# Mutating a minibinder against virulence-associated protein D

A phenylalanine sat on a helix of virulence-associated protein D from *Helicobacter bilis*, in a stretch of sequence that also held leucines, acidic residues and an arginine. This protein was the target for an 84-residue helical minibinder.

Target sequence: MSLSRKAINFDLSTNELKKHFNNTAEAYSQIKDFMLENGFTHRQYSGYASKEVMDDFSIELLTKRLSRKFTWLSTCVQNFDVTDIGEQHDLTHLFTDRTLQKDKNLIKQELKQ

Starting binder sequence: MSRSERDRARARRALEEVARRRGMSEDAYRAYRRAADEADADEIRRLARSIDEHRAAARDEEAFLRQVARLFFLFFGDGREFLQ

Structure prediction before any mutation:
């Protein structure tokens, strides 16, 4: 049994969701509330990542609790997978133009010589 | 002492430590305690194993106790959240 951070990704059938919700965004909101309450952070689309390491049994139990809480999920889920992941690193700062602009300005200065 | 009795004792001790150090309402503690006592041998063995694995992997006591609280919620917390 492996202890690691877990990433969850799932797909739901819009057609099946409409049988239970007038506004299908409500379904995603309910799942999001459940995941956030259970120690996950929301990622893009329907992706979630656990804040702490979890063993495989705990993620299985969480999935069972999710299915029991939202009985409509059994007909709506098309895919639900769990992946072991490592630490997450935020590299957003590497996309700021301040560093790139500084390098461009230095290059321009050298060329004027 | 049987294996299931040893597993229940481990789970109970971990729950008591969570209640004492992280805090837990008396109602929640009693409910989790009762659920663990009523769990079948396979379920309590899996809980005790999960507790042991998290203890070995935890960086500090607070991290460990947070995971124990999460384990009890995952195993036995069904229905109580809806009553509150």
């Amino acid at each position: 049994m492996s202890l690691s951070r877990k990433a969850i990704n799932f797909d739901l059938s819009t057609n099946e969701l409409k049988k239970h919700f007038n506004n299908t965004a409500e379904a995603y909101s309910q799942i999001k509330d459940f995941m956030l309450e259970n120690g996950f952070t929301h990622r893009q689309y329907s992706g979630y990542a656990s804040k702490e390491v979890m063993d495989d049994f705990s993620i299985e139990l969480l999935t069972k609790r999710l299915s029991r809480k939202f009985t409509w999920l059994s007909t709506c889920v098309q895919n639900f997978d769990v992946t072991d992941i490592g630490e997450q690193h935020d590299l957003t700062h590497l996309f700021t133009d301040r560093t790139l602009q500084k390098d461009k300005n230095l290059i321009k200065q050298e060329l004027k010589q | 002492m049987s294996r299931s009795e040893r597993d229940r004792a481990r789970a109970r001790r971990a729950l008591e430590e969570v209640a004492r150090r992280r805090g837990m309402s008396e109602d929640a503690y009693r409910a989790y305690r009762r659920a663990a006592d009523e769990a079948d041998a396979d379920e309590i063995r899996r809980l005790a194993r999960s507790i042991d694995e998290h203890r070995a992997a935890a960086r500090d006591e607070e991290a460990f106790l947070r995971q124990v609280a999460r384990l009890f919620f995952l195993f036995f917390g069904d229905g109580r959240e809806f009553l509150q």

All structures and changes in binding came from prediction, and none was measured. Each variant was compared with its parent, the best design up to that point. The starting binder could not be placed reliably on the target.

## E53M and L74E

The E53M/L74E variant was predicted to associate less readily than the parent. It removed a negative charge from binder helix 3 and added one to helix 4. Neither design had a dependable pose, and the effects of the two mutations could not be separated.

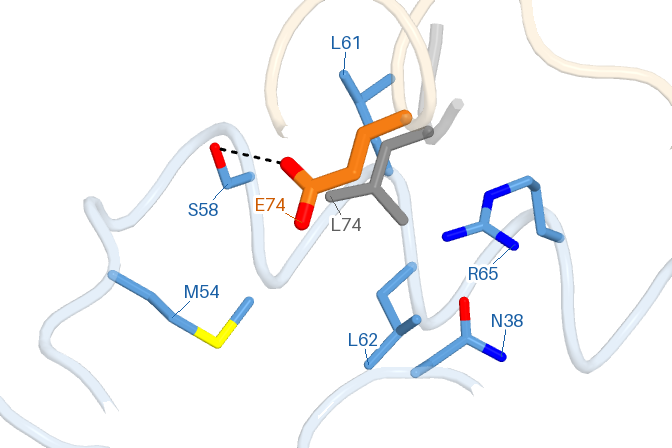
L74E is shown with target N38, M54, S58, L61, L62 and R65, with the old side chain gray, the new one orange and target residues blue. Each close-up shows one of several predicted models, with close polar atoms joined by dashes; the text follows the consensus of the predictions, so the two can differ.

## R22L

Relative to the parent, R22L seemed to leave predicted complex formation unaffected. Trading a charge for a hydrophobic side chain in binder helix 1 left the binding mode unresolved, and the mutation was dropped.

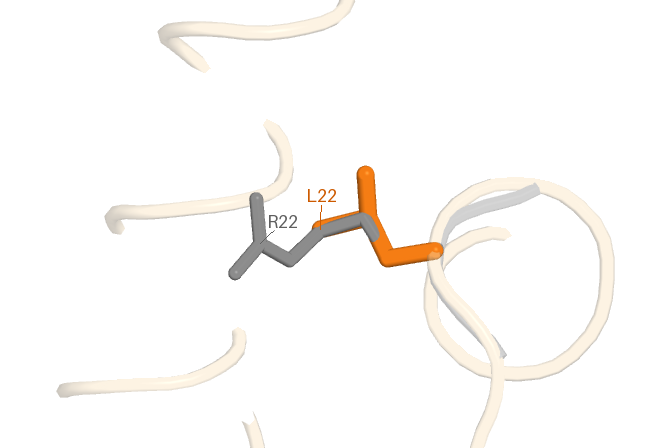
R22L is shown with the old binder laid onto the new pose and no target residue close enough to draw.

## F82D

For F82D, binding was expected to be on par with the parent's. An aromatic loop residue near the binder's C-terminus became acidic, no trustworthy pose emerged, and the parent was kept.

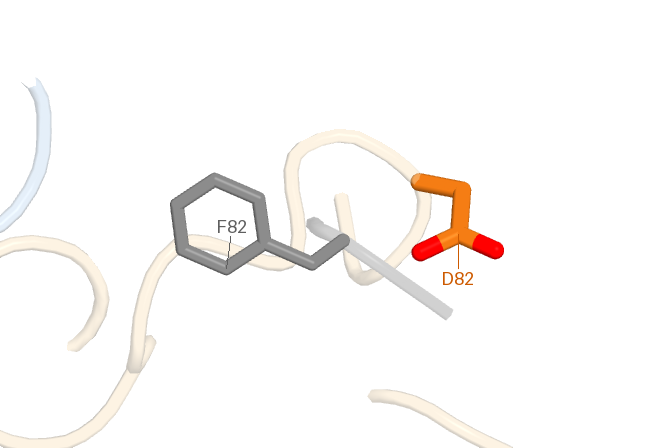
F82D is shown with the old binder laid onto the new pose and no target residue within drawing range.

## R66H

Set against the parent, R66H was about equal in computed binding. Histidine shortened this helix 4 side chain and largely removed its charge, but the binder's placement stayed uncertain and arginine was retained.

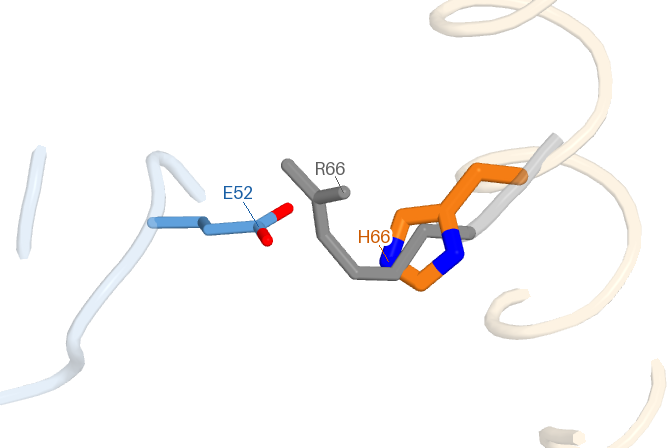
R66H is shown with target E52.

## L74K and F75W

Given L74K and F75W, the variant was expected to fall short of the parent in binding. Adjacent hydrophobic residues of binder helix 4 became charged and bulkier, respectively. Without a reliable pose, contacts could not explain the decline.

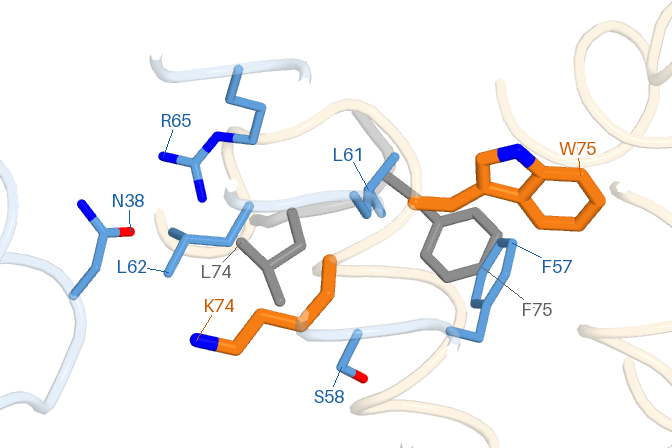
L74K and F75W are shown with target N38, F57, S58, L61, L62 and R65.

## R70N

The R70N variant was predicted to associate far more readily than the parent, and it became the new parent. The binder now took a well-defined pose, although N70, in helix 4, only grazed target N38 and M54. The gain may therefore have come from removing a long, charged side chain that obstructed docking.

In this pose, binder L74 lay against target S58, L61 and L62, while binder L71 and F75 met target F57, the helical phenylalanine. Binder R46 and R66 formed salt bridges with target E60 and E52, respectively.

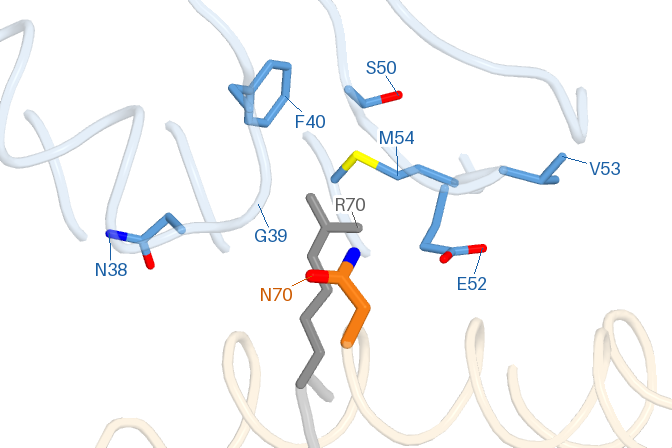
R70N is shown with target N38, G39, F40, S50, E52, V53 and M54.

## F75Y

Relative to the parent, F75Y seemed to disfavor complex formation in the model. Binder F75, in helix 4, had rested on target F57 and L61. Tyrosine kept those contacts, packed against and hydrogen-bonded to target D55, and made a backbone hydrogen bond to target R65.

Elsewhere, binder S50, E53 and L74 gained packing with target D55, L3 and M54, respectively. However, binder R46 lost its bridge to target E60, binder L71 left target F57, and binder L74 left target L61. Accommodating the hydroxyl apparently shifted the binder away from more valuable contacts.

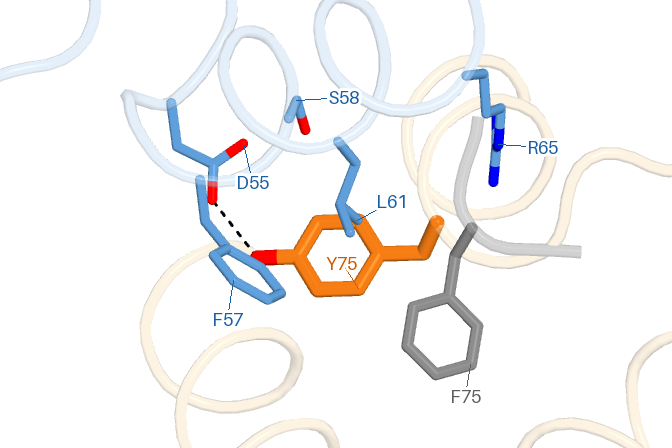
F75Y is shown with target D55, F57, S58, L61 and R65.

## R46Y and L71K

For R46Y with L71K, binding was expected to be far weaker than the parent's. Binder R46 in helix 3 and L71 in helix 4 had both leaned on target F57, and the arginine had also paired with target E60. The variant had no reliable pose. Losing the salt bridge or placing a charge against the ring could each have contributed, but neither mutation was tested alone.

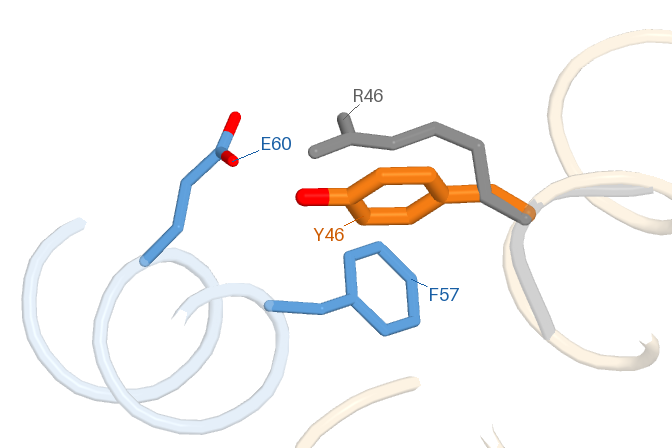
R46Y is shown with target F57 and E60, with the variant laid onto the earlier design's pose.

## R66K and G77W

Set against the parent, the R66K/G77W variant was far inferior in predicted binding. At binder position 66, lysine kept the salt bridge to target E52 but lost arginine's packing against it. In the binder loop after helix 4, tryptophan lay against target R65, which glycine had only brushed. The lost packing or a poor fit of the bulky residue in the loop may have outweighed that new contact.

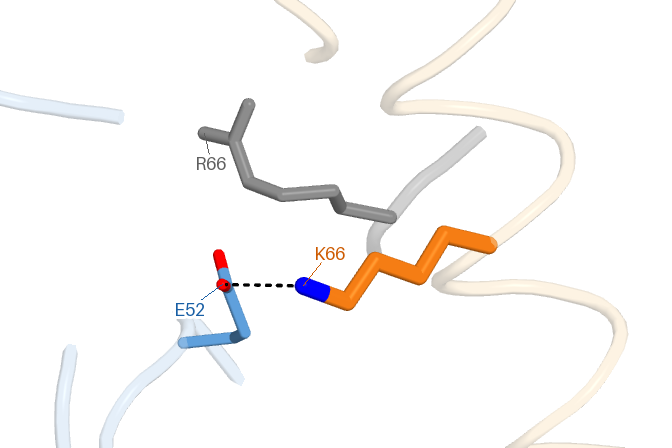
R66K is shown with target E52.

## L74E

Given L74E alone, the variant was expected to fall far short of the parent in binding. Binder L74 had nestled among target S58, L61 and L62, and with glutamate the defined pose disappeared. A carboxylate is costly to strip of water, and this largely nonpolar patch probably offered little in return.

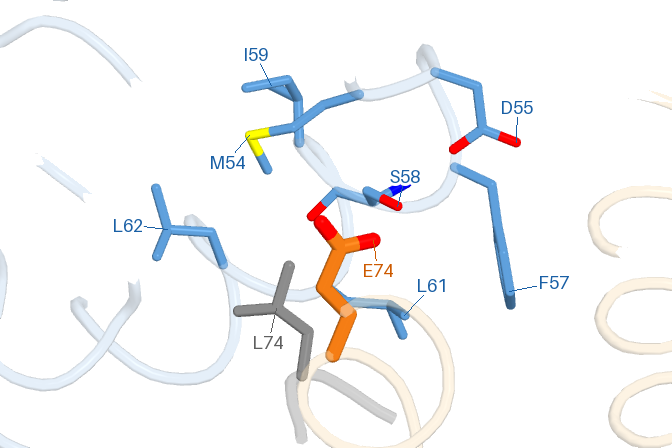
L74E is shown with target M54, D55, F57, S58, I59, L61 and L62, with the variant laid onto the earlier design's pose.

## E53R

The E53R variant was predicted to associate more readily than the parent. Binder E53, in helix 3, had held a negative charge near target D55. Arginine formed a salt bridge with that aspartate and also packed against target M1, so the gain plausibly came from turning repulsion into attraction. E53R was carried forward with R70N.

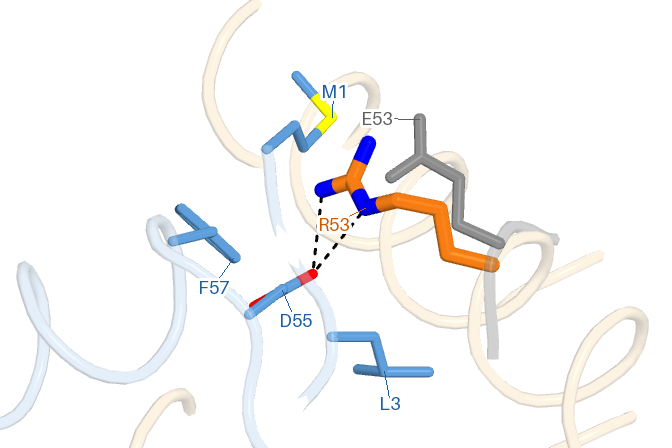
E53R is shown with target M1, L3, D55 and F57.

## F73H and G77P

Relative to the parent, F73H with G77P seemed to favor modelled complex formation, and both were kept. In binder helix 4, F73 had simply rested against target N38, whereas histidine hydrogen-bonded to this polar residue. In the binder loop, P77 made a backbone hydrogen bond to target R65, which glycine had scarcely reached.

Binder F76 also gained a backbone hydrogen bond to target R65, and binder R80 a salt bridge to target E37. Proline may have stiffened the loop in a suitable shape, although neither mutation could be credited alone.

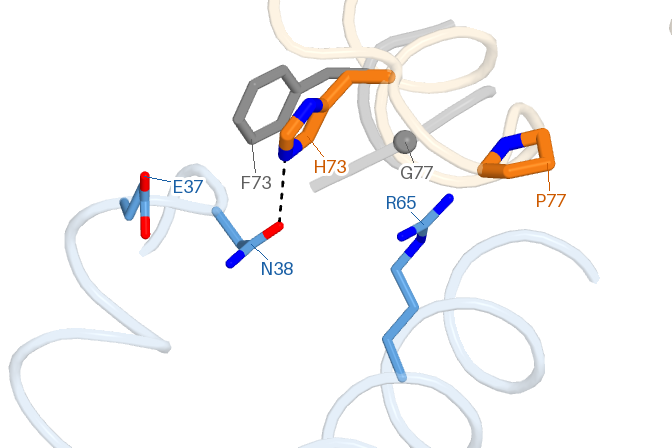
F73H and G77P are shown with target E37, N38 and R65.

## L65R

For L65R, binding was expected to be weaker than the parent's. Neither side chain at this binder helix 4 position made lasting contact with the target, yet binder L74 lost its backbone hydrogen bond to target R65. The effect was presumably indirect, perhaps through the binder's own packing.

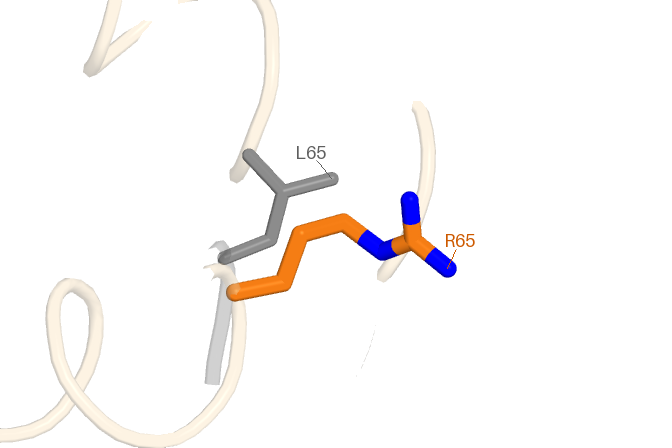
L65R is shown with no target residue near enough to draw.

## R66K

Set against the parent, R66K alone was inferior in computed binding. Binder R66 had both packed against target E52 and formed a salt bridge with it. This time lysine kept only the packing, and the backbone hydrogen bond between binder L74 and target R65 was also lost. Both lysine variants thus preserved only part of the interaction, suggesting that arginine's broad guanidinium group suited this glutamate better once the binder was docked.

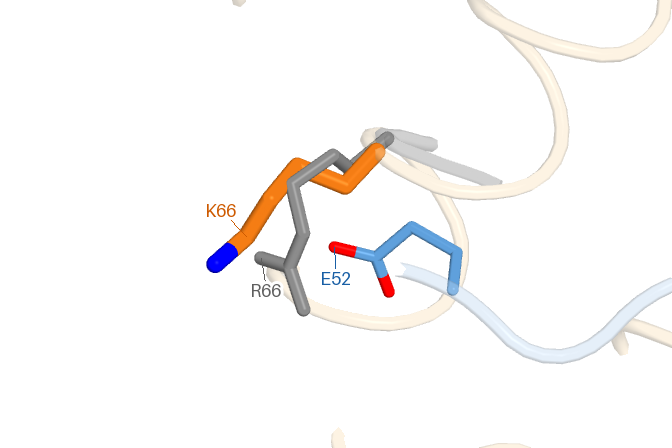
R66K is shown with target E52.

## D27E

Given D27E, the variant was expected to roughly equal the parent in binding. Neither acid, in binder helix 2, engaged the target steadily. The bridge from binder R80 to target E37 disappeared without evident cost, which suggested that it contributed little. The parent was kept.

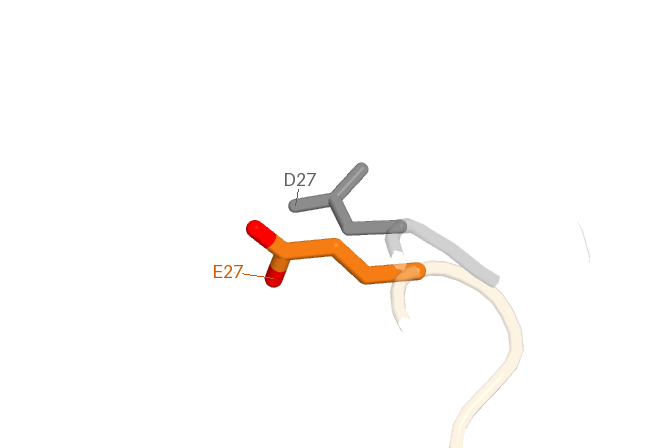
D27E is shown with no target residue within drawing range.

## L74Q

The L74Q variant was predicted to associate far less readily than the parent. Binder L74 had packed against target N38, S58, L61 and L62 and made a backbone hydrogen bond to target R65. With glutamine, the binder could no longer be placed reliably. Since glutamine is neutral, polarity alone appeared enough to spoil this contact, consistent with the losses in every variant bearing glutamate or lysine here.

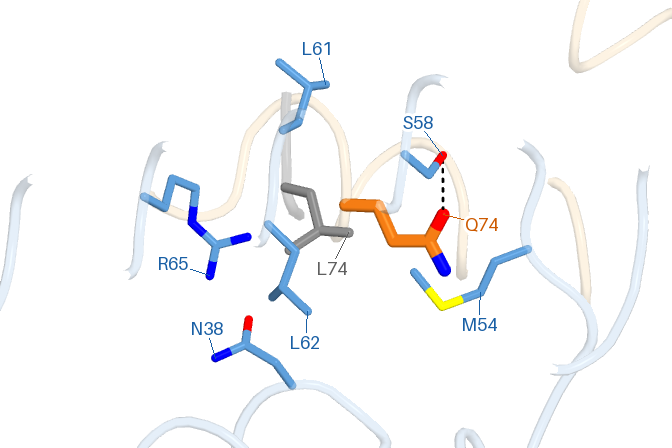
L74Q is shown with target N38, M54, S58, L61, L62 and R65.

## R70N, E53R, F73H and G77P together

The best design carried these four mutations. It had a confidently modelled interface and was predicted to bind far better than the starting binder.

Final binder sequence: MSRSERDRARARRALEEVARRRGMSEDAYRAYRRAADEADADEIRRLARSIDRHRAAARDEEAFLRQVANLFHLFFPDGREFLQ

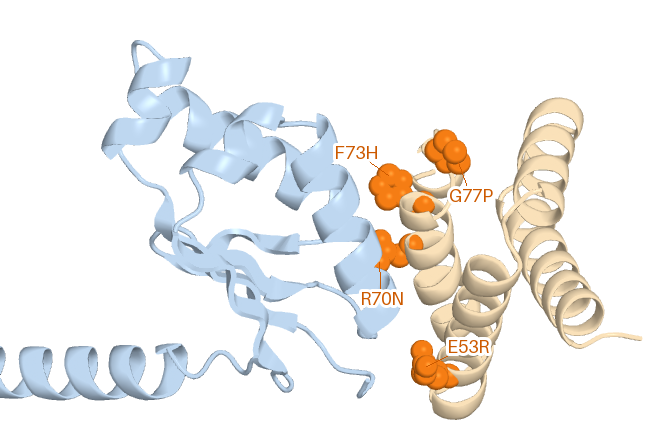
The whole final complex is shown with the target pale blue, the binder pale orange and the side chains that differ from the start as orange spheres.

## What the target favored

The predictions favored a hydrophobic center on binder helix 4: leucine at 74 against target S58, L61 and L62, phenylalanine at 75 against target F57 and L61, and leucine at 71 against target F57. Around it, binder arginines at 46, 53 and 66 paired with target E60, D55 and E52, respectively. Binder L47, S50, H54 and Q67 added contacts but were never varied.

Asparagine was strongly preferred to arginine at binder position 70, probably for its smaller size or lack of charge. Binder H73 and P77 were favored as a pair, with hydrogen bonds to target N38 and, through the loop backbone, to target R65.

The predictions argued most consistently against a polar or charged residue at binder position 74. They also disfavored an acid facing target D55 and, on the binder, tyrosine at 75, lysine at 66 and arginine in place of L65.